# Mutating a nanobody against a Flavobacteriaceae thioesterase

The target is a thioesterase from Flavobacteriaceae. Its site combines a helical face, a strand and nearby loops.

Target sequence: MKTSEVISTKQKNKFIVTNKDINKNNALLPAVLYARMEDFVKENIAKYEDIVYPIANLYKIEILKNAYLKDDLVLNSQIKKLNDFELHIAVTVSRNNKHQDNIICKAIFKFPLKKHISKAS

Starting nanobody: QVQLVETGGGLVQPGGSLKLSCAASGSISRILSYGWYRQAPGKQRELVATMFPDFSTVSEDSVKGRFTISRDNAKNTVYLQMNSLKPEDTAVYYCNALVGFRRRTNYWGQGTQVTVSS

Predicted starting complex, target first:
Amino acid sequence: MKTSEVISTKQKNKFIVTNKDINKNNALLPAVLYARMEDFVKENIAKYEDIVYPIANLYKIEILKNAYLKDDLVLNSQIKKLNDFELHIAVTVSRNNKHQDNIICKAIFKFPLKKHISKAS
Amino acid sequence: QVQLVETGGGLVQPGGSLKLSCAASGSISRILSYGWYRQAPGKQRELVATMFPDFSTVSEDSVKGRFTISRDNAKNTVYLQMNSLKPEDTAVYYCNALVGFRRRTNYWGQGTQVTVSS
């Protein structure tokens, strides 16, 4: 009997760090980085509105490196887990340059499932 | 729609400590992050610390290990604990809240003065 299945989908988006997104030392504001990650996740989950509530819950965020003015950033997501109660989406933010290992931020979001939340208390 | 009020600024000797408070009111359910910024005379406003919805935090390099942003979950109040204060920390300190999706709006308090001087 399977109690959960992994639904593996990958999604991608890009943004470029501009003058309105930075601190005085040209570093990307952490609040802007988070807001872009939340936008991305909400867009990814929109096609699953039949099975999830669109209430994003940040489970964990790890900022590993700074990003700077003019950096071209790539957001990638993967749906990691589906169980009886919630969907997990992992998000990674990387520099879109030719360097392989350029992850600046990771986060995990949780979304409640509709069919397991109805009538629940 | 968000109102932020800072308190706790003042005059302190080098090496001293202060704790700033930021009381948030209004439409606070849509706040994505809280932050503390500071602005010294003749300089640009600069980020000091950020808090995310999971209560994790990031402090800027210039204050890392000395300043800590925190939150009281029972109150809509965010704090900045400032330790080992230096004259270069002299500034007006502002509380910030980032609100909304796609049409992101920054809300600011009126600021509280911190002066570090012998």

The target's helical face runs from nonpolar and aromatic Pro30, Ala31, Tyr34 and Ala35 to charged Glu38, Asp39 and Lys42, and its strand includes Asn57 through Ile63. Residues belong to the binder unless marked as the target's, and numbering is sequential along each chain. All structures and outcomes here are computed, not measured.

## 1. S33R and T50I

Q: Is the S33R/T50I mutant predicted to be affinity-enhancing, affinity-reducing or neutral?

A: Strongly affinity-reducing, by prediction. Ser33 in CDR1 grazes target Ala31, and Thr50 in CDR2 rests on target Pro30. The mutant cannot be placed reliably, and neither mutation can be blamed alone. The starting nanobody remains the working design.

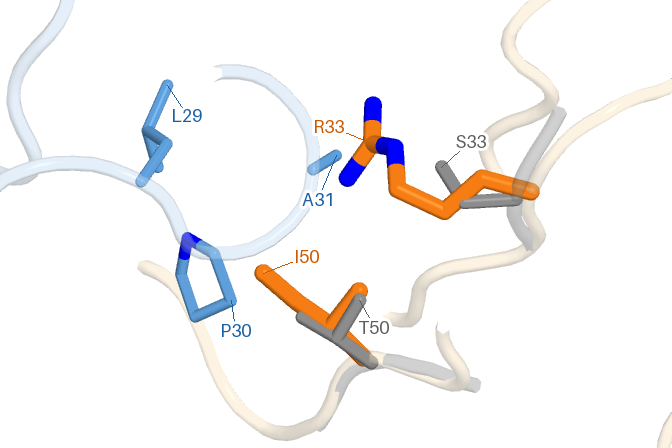
S33R and T50I are overlaid on the earlier pose near target Leu29, Pro30 and Ala31, with old side chains gray, new ones orange and target residues blue. Each close-up shows one of several predicted models, with close polar atoms joined by dashes; the text follows the consensus of the predictions, so the two can differ.

## 2. S33L

Q: Would you expect S33L to loosen the binder's hold?

A: No, the predicted hold tightens. Where serine only brushes target Ala31, leucine lies against target Ala31 and Tyr34, probably covering more nonpolar surface. The pose shifts, giving Arg104 a salt bridge to target Glu38 while some packing elsewhere is lost. S33L joins the working design.

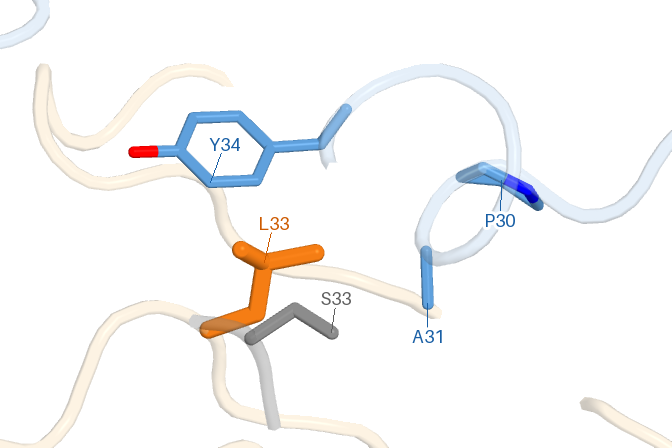
S33L is shown with target Pro30, Ala31 and Tyr34.

## 3. D54E

Q: What is the impact of D54E on predicted binding strength?

A: Predicted strength decreases. Asp54 in CDR2 touches target Lys60 and hydrogen-bonds to the backbone of target Ile61. Glutamate keeps the charge but makes no lasting contact, although Phe55 gains some along the strand. The extra carbon may carry the carboxylate past its partner.

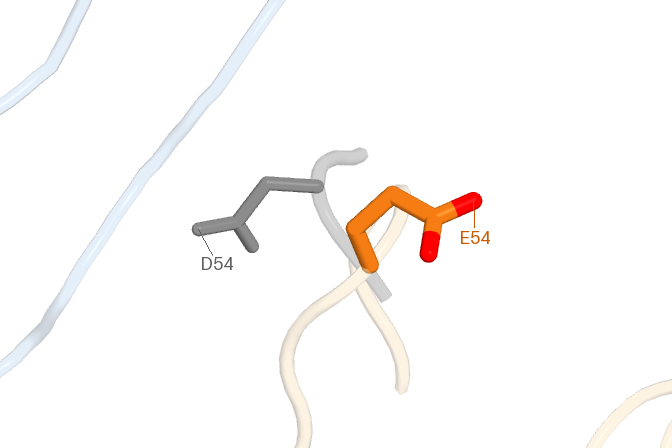
D54E is shown with the old binder overlaid on the new pose and no target residue near enough to draw.

## 4. D54V

Q: How would you classify the predicted effect of D54V on affinity?

A: Strongly affinity-reducing in the model. Valine meets target Leu58 and Tyr59, but its side chain cannot hydrogen-bond to target Ile61. Nonpolar contact seems a poor replacement for that bond.

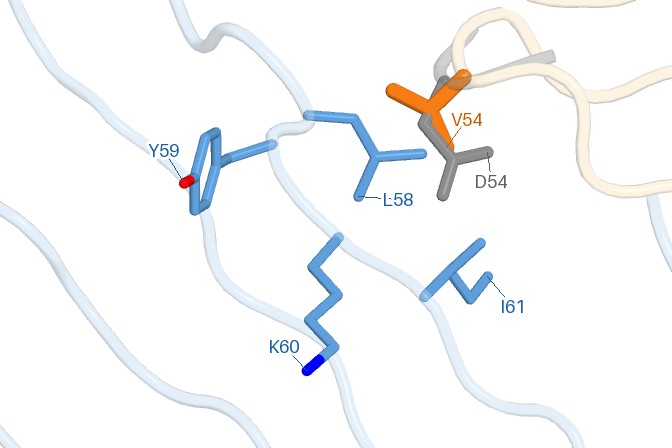
D54V is shown beside target Leu58 through Ile61.

## 5. P53D and D54A

Q: Would you expect P53D with D54A to loosen the hold?

A: Yes, the predicted hold loosens greatly. In the working design, Pro53 in CDR2 sits against target Tyr34 and Leu58, and Asp54 bonds to the strand. The mutant has no dependable placement, so contacts cannot show which mutation matters more.

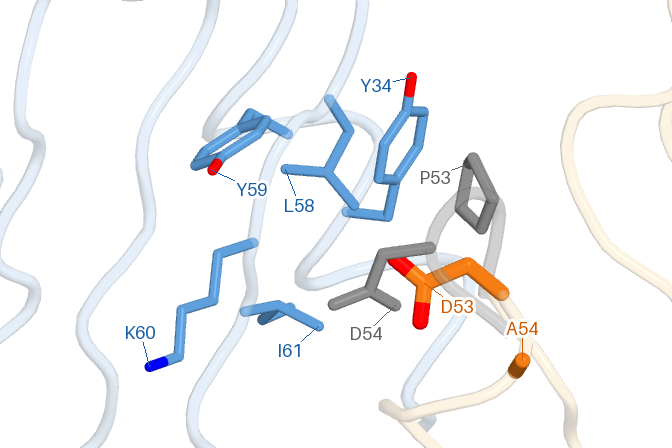
P53D and D54A are overlaid on the earlier pose near target Tyr34 and Leu58 through Ile61.

## 6. D54V and L98I

Q: How do D54V and L98I affect predicted binding strength?

A: Predicted strength falls sharply. Leu98 in CDR3 only skims target Ala31 beforehand, and the mutant's position is uncertain. Since D54V alone also fares badly, losing the Asp54 hydrogen bond could suffice, leaving the effect of L98I unknown.

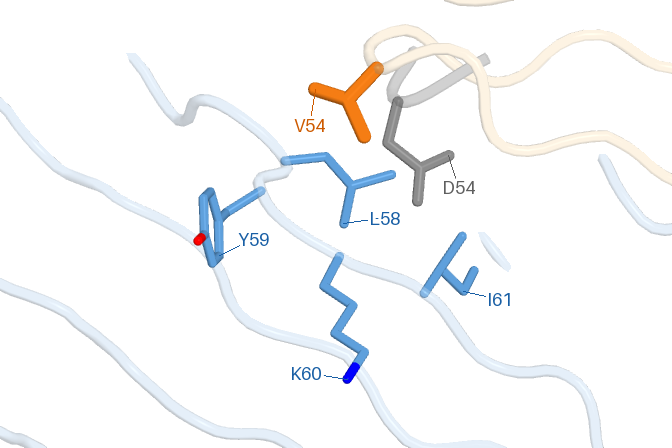
D54V is shown with target Leu58 through Ile61.

## 7. T50W

Q: Is T50W predicted to enhance affinity, reduce it or be neutral?

A: It greatly reduces predicted affinity. Tryptophan keeps threonine's contact with target Pro30 and adds target Ala31, so the contacts alone do not explain the loss. The large ring may be hard to accommodate here.

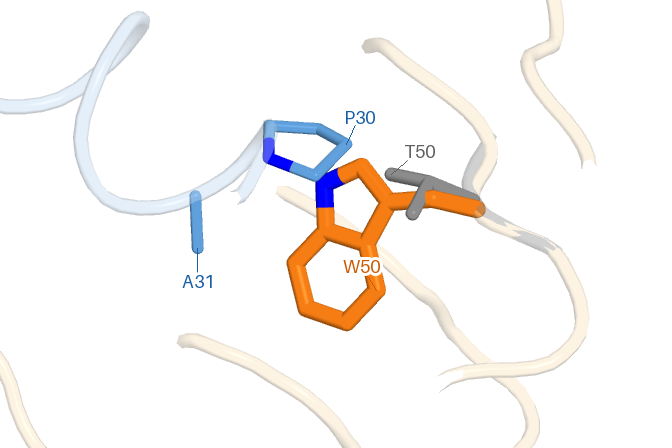
T50W is shown with target Pro30 and Ala31.

## 8. L32V and S56T

Q: Would you expect L32V with S56T to loosen the hold?

A: No, the modelled hold tightens. Val32 in CDR1 keeps leucine's contact with target Tyr34 and adds target Ala56. In CDR2, Ser56 hardly reaches target Ile61, whereas Thr56 nestles against it and hydrogen-bonds to its backbone. Threonine's methyl and hydroxyl plausibly suit that double role, but either mutation could contribute. Both enter the working design.

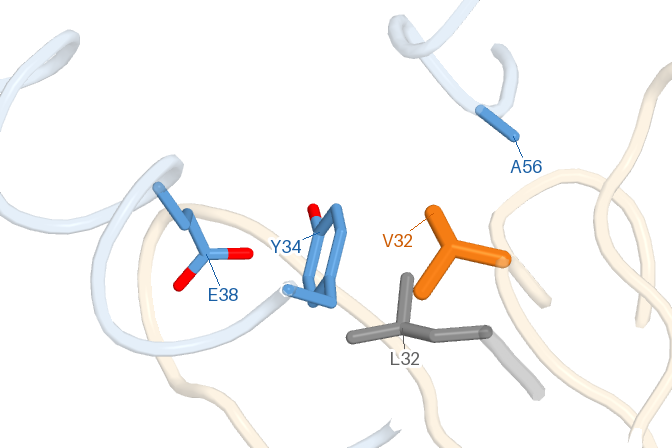
L32V is shown with target Tyr34, Glu38 and Ala56.

## 9. D54V

Q: What does D54V do to predicted binding strength in this working design?

A: Predicted strength decreases. Valine touches target Leu58, Tyr59 and Lys60 but again gives up the bond to target Ile61. The penalty is milder than in mutant 4, perhaps because Thr56 now also holds the strand.

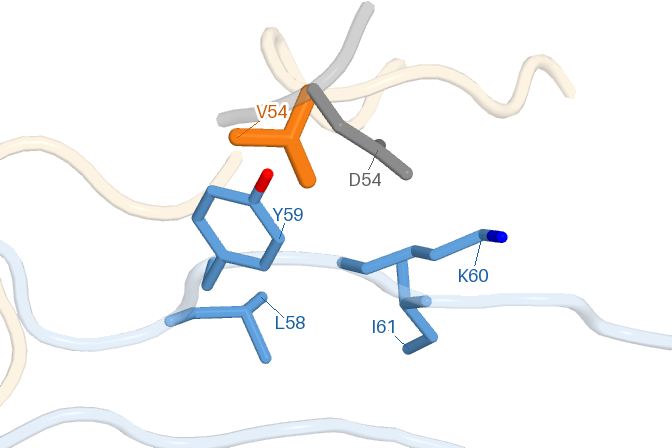
D54V is shown alongside target Leu58 through Ile61.

## 10. L33N

Q: Is L33N expected to be affinity-enhancing, affinity-reducing or neutral?

A: Strongly affinity-reducing, as computed. Leucine's close contacts with target Ala31 and Tyr34 become marginal, and Thr56 loses its hydrogen bond. Asparagine is similar in size but polar, which suggests this patch prefers a hydrocarbon side chain.

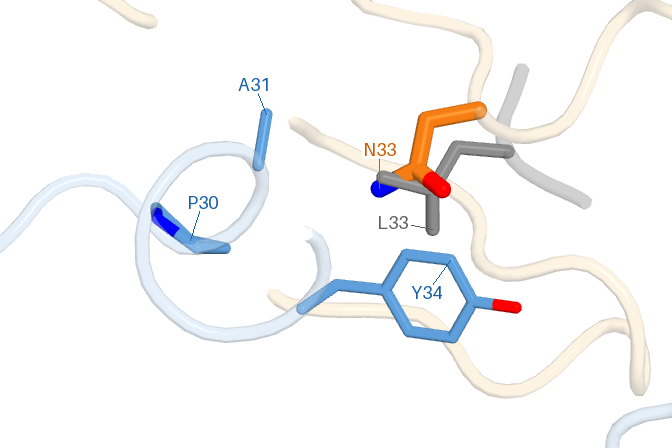
L33N is shown with target Pro30, Ala31 and Tyr34.

## 11. L33F and P53Q

Q: Would you expect L33F with P53Q to loosen the hold?

A: Yes, the predicted hold is much looser. Phe33 keeps target Ala31 but loses target Tyr34. Gln53 retains proline's contact with target Leu58 and adds a hydrogen bond to its backbone, while Thr50 leaves target Pro30. The rigid phenyl ring may fit poorly, though neither mutation is tested alone.

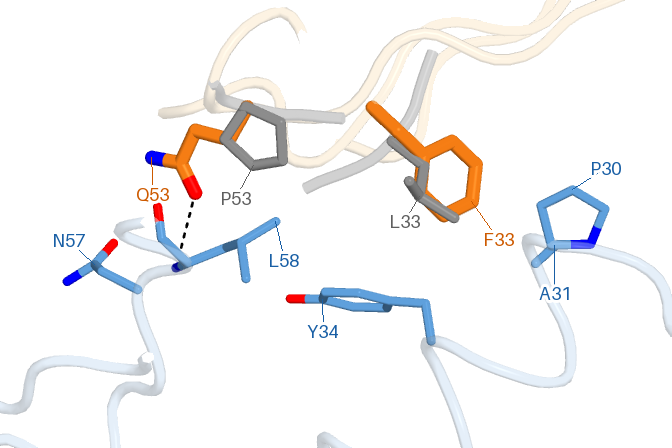
L33F and P53Q are shown with target Pro30, Ala31, Tyr34, Asn57 and Leu58.

## 12. V32S and R104Y

Q: What is the impact of V32S with R104Y on predicted binding?

A: Computed binding strength decreases. Ser32 still meets target Tyr34 but loses target Ala56. Arg104 in CDR3 forms salt bridges with target Glu38 and Asp39, whereas tyrosine touches target Ala35 and hydrogen-bonds to target Glu38. Lost charge pairing is a likely cost, but V32S may share the blame.

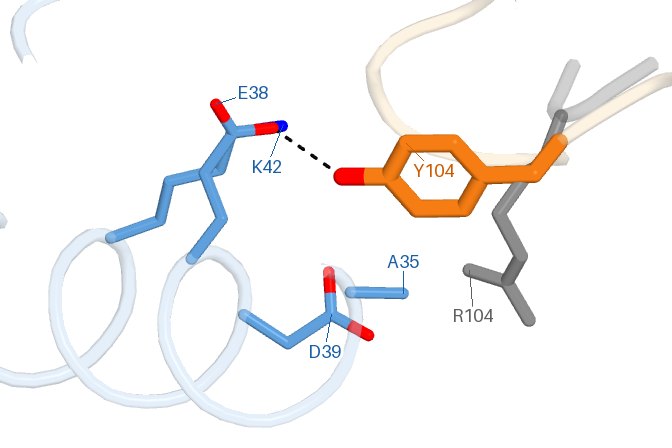
R104Y is shown near target Ala35, Glu38, Asp39 and Lys42, with the old binder overlaid on the new pose.

## 13. Y34M and P53N

Q: How would you classify the predicted effect of Y34M with P53N on affinity?

A: Affinity-enhancing in the model. Asn53 trades proline's packing against target Leu58 for a hydrogen bond to its backbone, plausibly securing the strand. Binder position 34 in CDR1 has no persistent target contact before or after, so any contribution is probably indirect. Elsewhere, Arg30 gains a hydrogen bond to target Asn57, and Leu33 exchanges target Tyr34 for target Pro30. Both mutations join the working design.

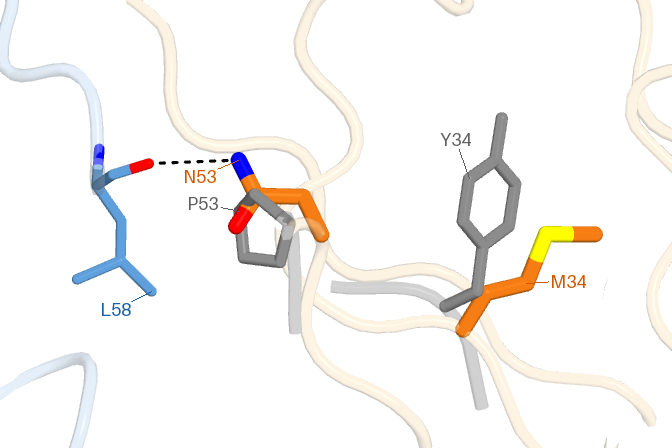
P53N and Y34M are shown with target Leu58.

## 14. L33V

Q: Would you expect L33V to loosen the hold?

A: Yes, the predicted hold loosens. Leucine covers target Pro30 and Ala31, while valine meets target Ala31 and Tyr34, and Arg30 loses its bond to target Asn57. Both side chains are nonpolar, so leucine's reach and shape appear to matter too.

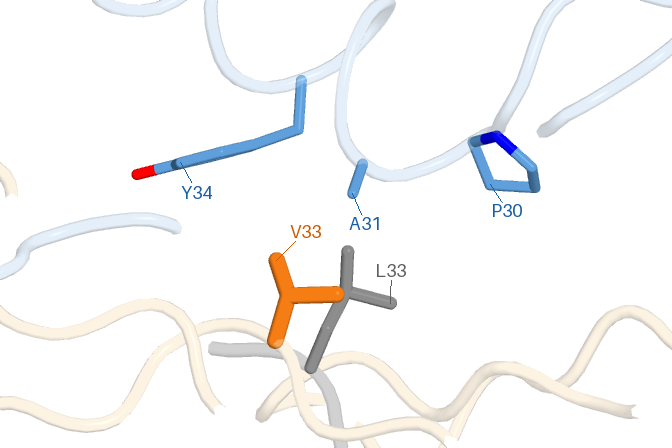
L33V is shown with target Pro30, Ala31 and Tyr34.

## 15. T56N and R104N

Q: How do T56N and R104N affect predicted binding strength?

A: Predicted strength drops steeply. Asn56 keeps the hydrogen bond to target Ile61 but loses threonine's packing. Short, neutral Asn104 gives up both salt bridges and the contacts with target Tyr34 and Ala35. Either loss could contribute.

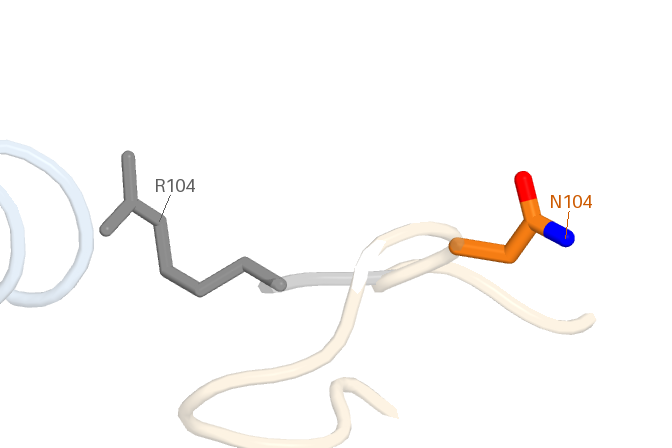
R104N is shown with the old binder overlaid on the new pose and no target residue near enough to draw.

## 16. D54E and L98M

Q: Is D54E with L98M predicted to enhance affinity, reduce it or be neutral?

A: The pair reduces predicted affinity. Met98 keeps target Ala31 and adds target Tyr34, but Glu54 loses aspartate's contacts, and Asn53 loses its bond to target Leu58. This echoes D54E alone and leaves the value of L98M open.

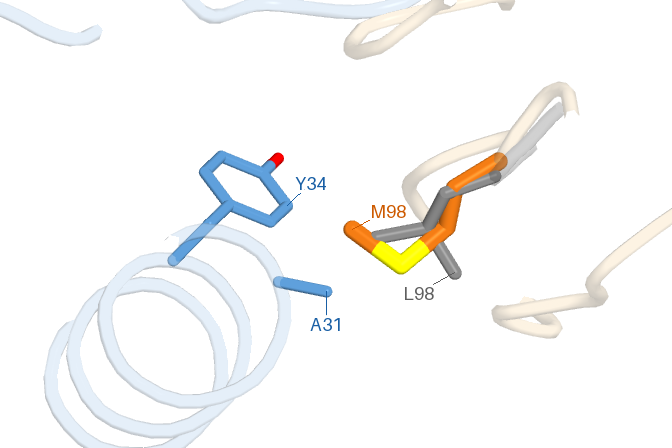
L98M is shown with target Ala31 and Tyr34.

## 17. T56F

Q: Would you expect T56F to loosen the hold?

A: Yes, the modelled hold loosens greatly. Phenylalanine still touches target Ile61 but loses the hydrogen bond, and Asp54 parts from target Lys60. The missing hydroxyl, the added bulk or both may be responsible.

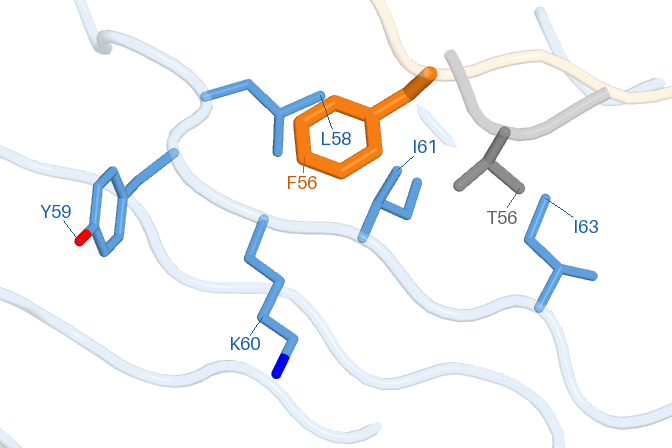
T56F is shown with target Leu58 through Ile61 and Ile63.

## What the target wants

The best design is mutant 13, carrying L32V, S33L, Y34M, P53N and S56T. It is predicted to bind far better than the start, and its interface is modelled with confidence.

Final sequence: QVQLVETGGGLVQPGGSLKLSCAASGSISRIVLMGWYRQAPGKQRELVATMFNDFTTVSEDSVKGRFTISRDNAKNTVYLQMNSLKPEDTAVYYCNALVGFRRRTNYWGQGTQVTVSS

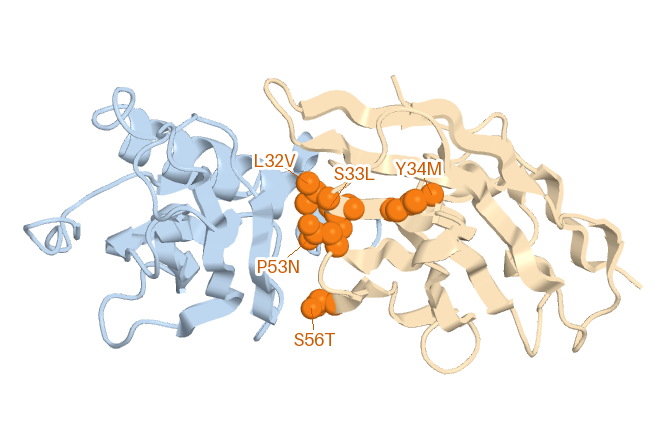
The final complex shows the target in pale blue and the binder in pale orange, with mutated side chains as orange spheres.

Along the target's strand, the predictions favor short side chains that hydrogen-bond to the backbone: Asn53 to target Leu58, and Asp54 and Thr56 to target Ile61. The evidence is clearest for Asp54, while Asn53 arrives only alongside Y34M.

On the helical face, they favor nonpolar Leu33 over target Pro30 and Ala31, and long, positive Arg104 beside target Glu38 and Asp39, although Arg104 is varied only in double mutants. Val32, Leu47, Thr50, Phe52, Val58 and Leu98 supply the surrounding packing.

The predictions argue against a longer or nonpolar side chain at binder position 54, a polar or shorter one at 33, large rings at 50 or 56, and probably removing the charge at 104.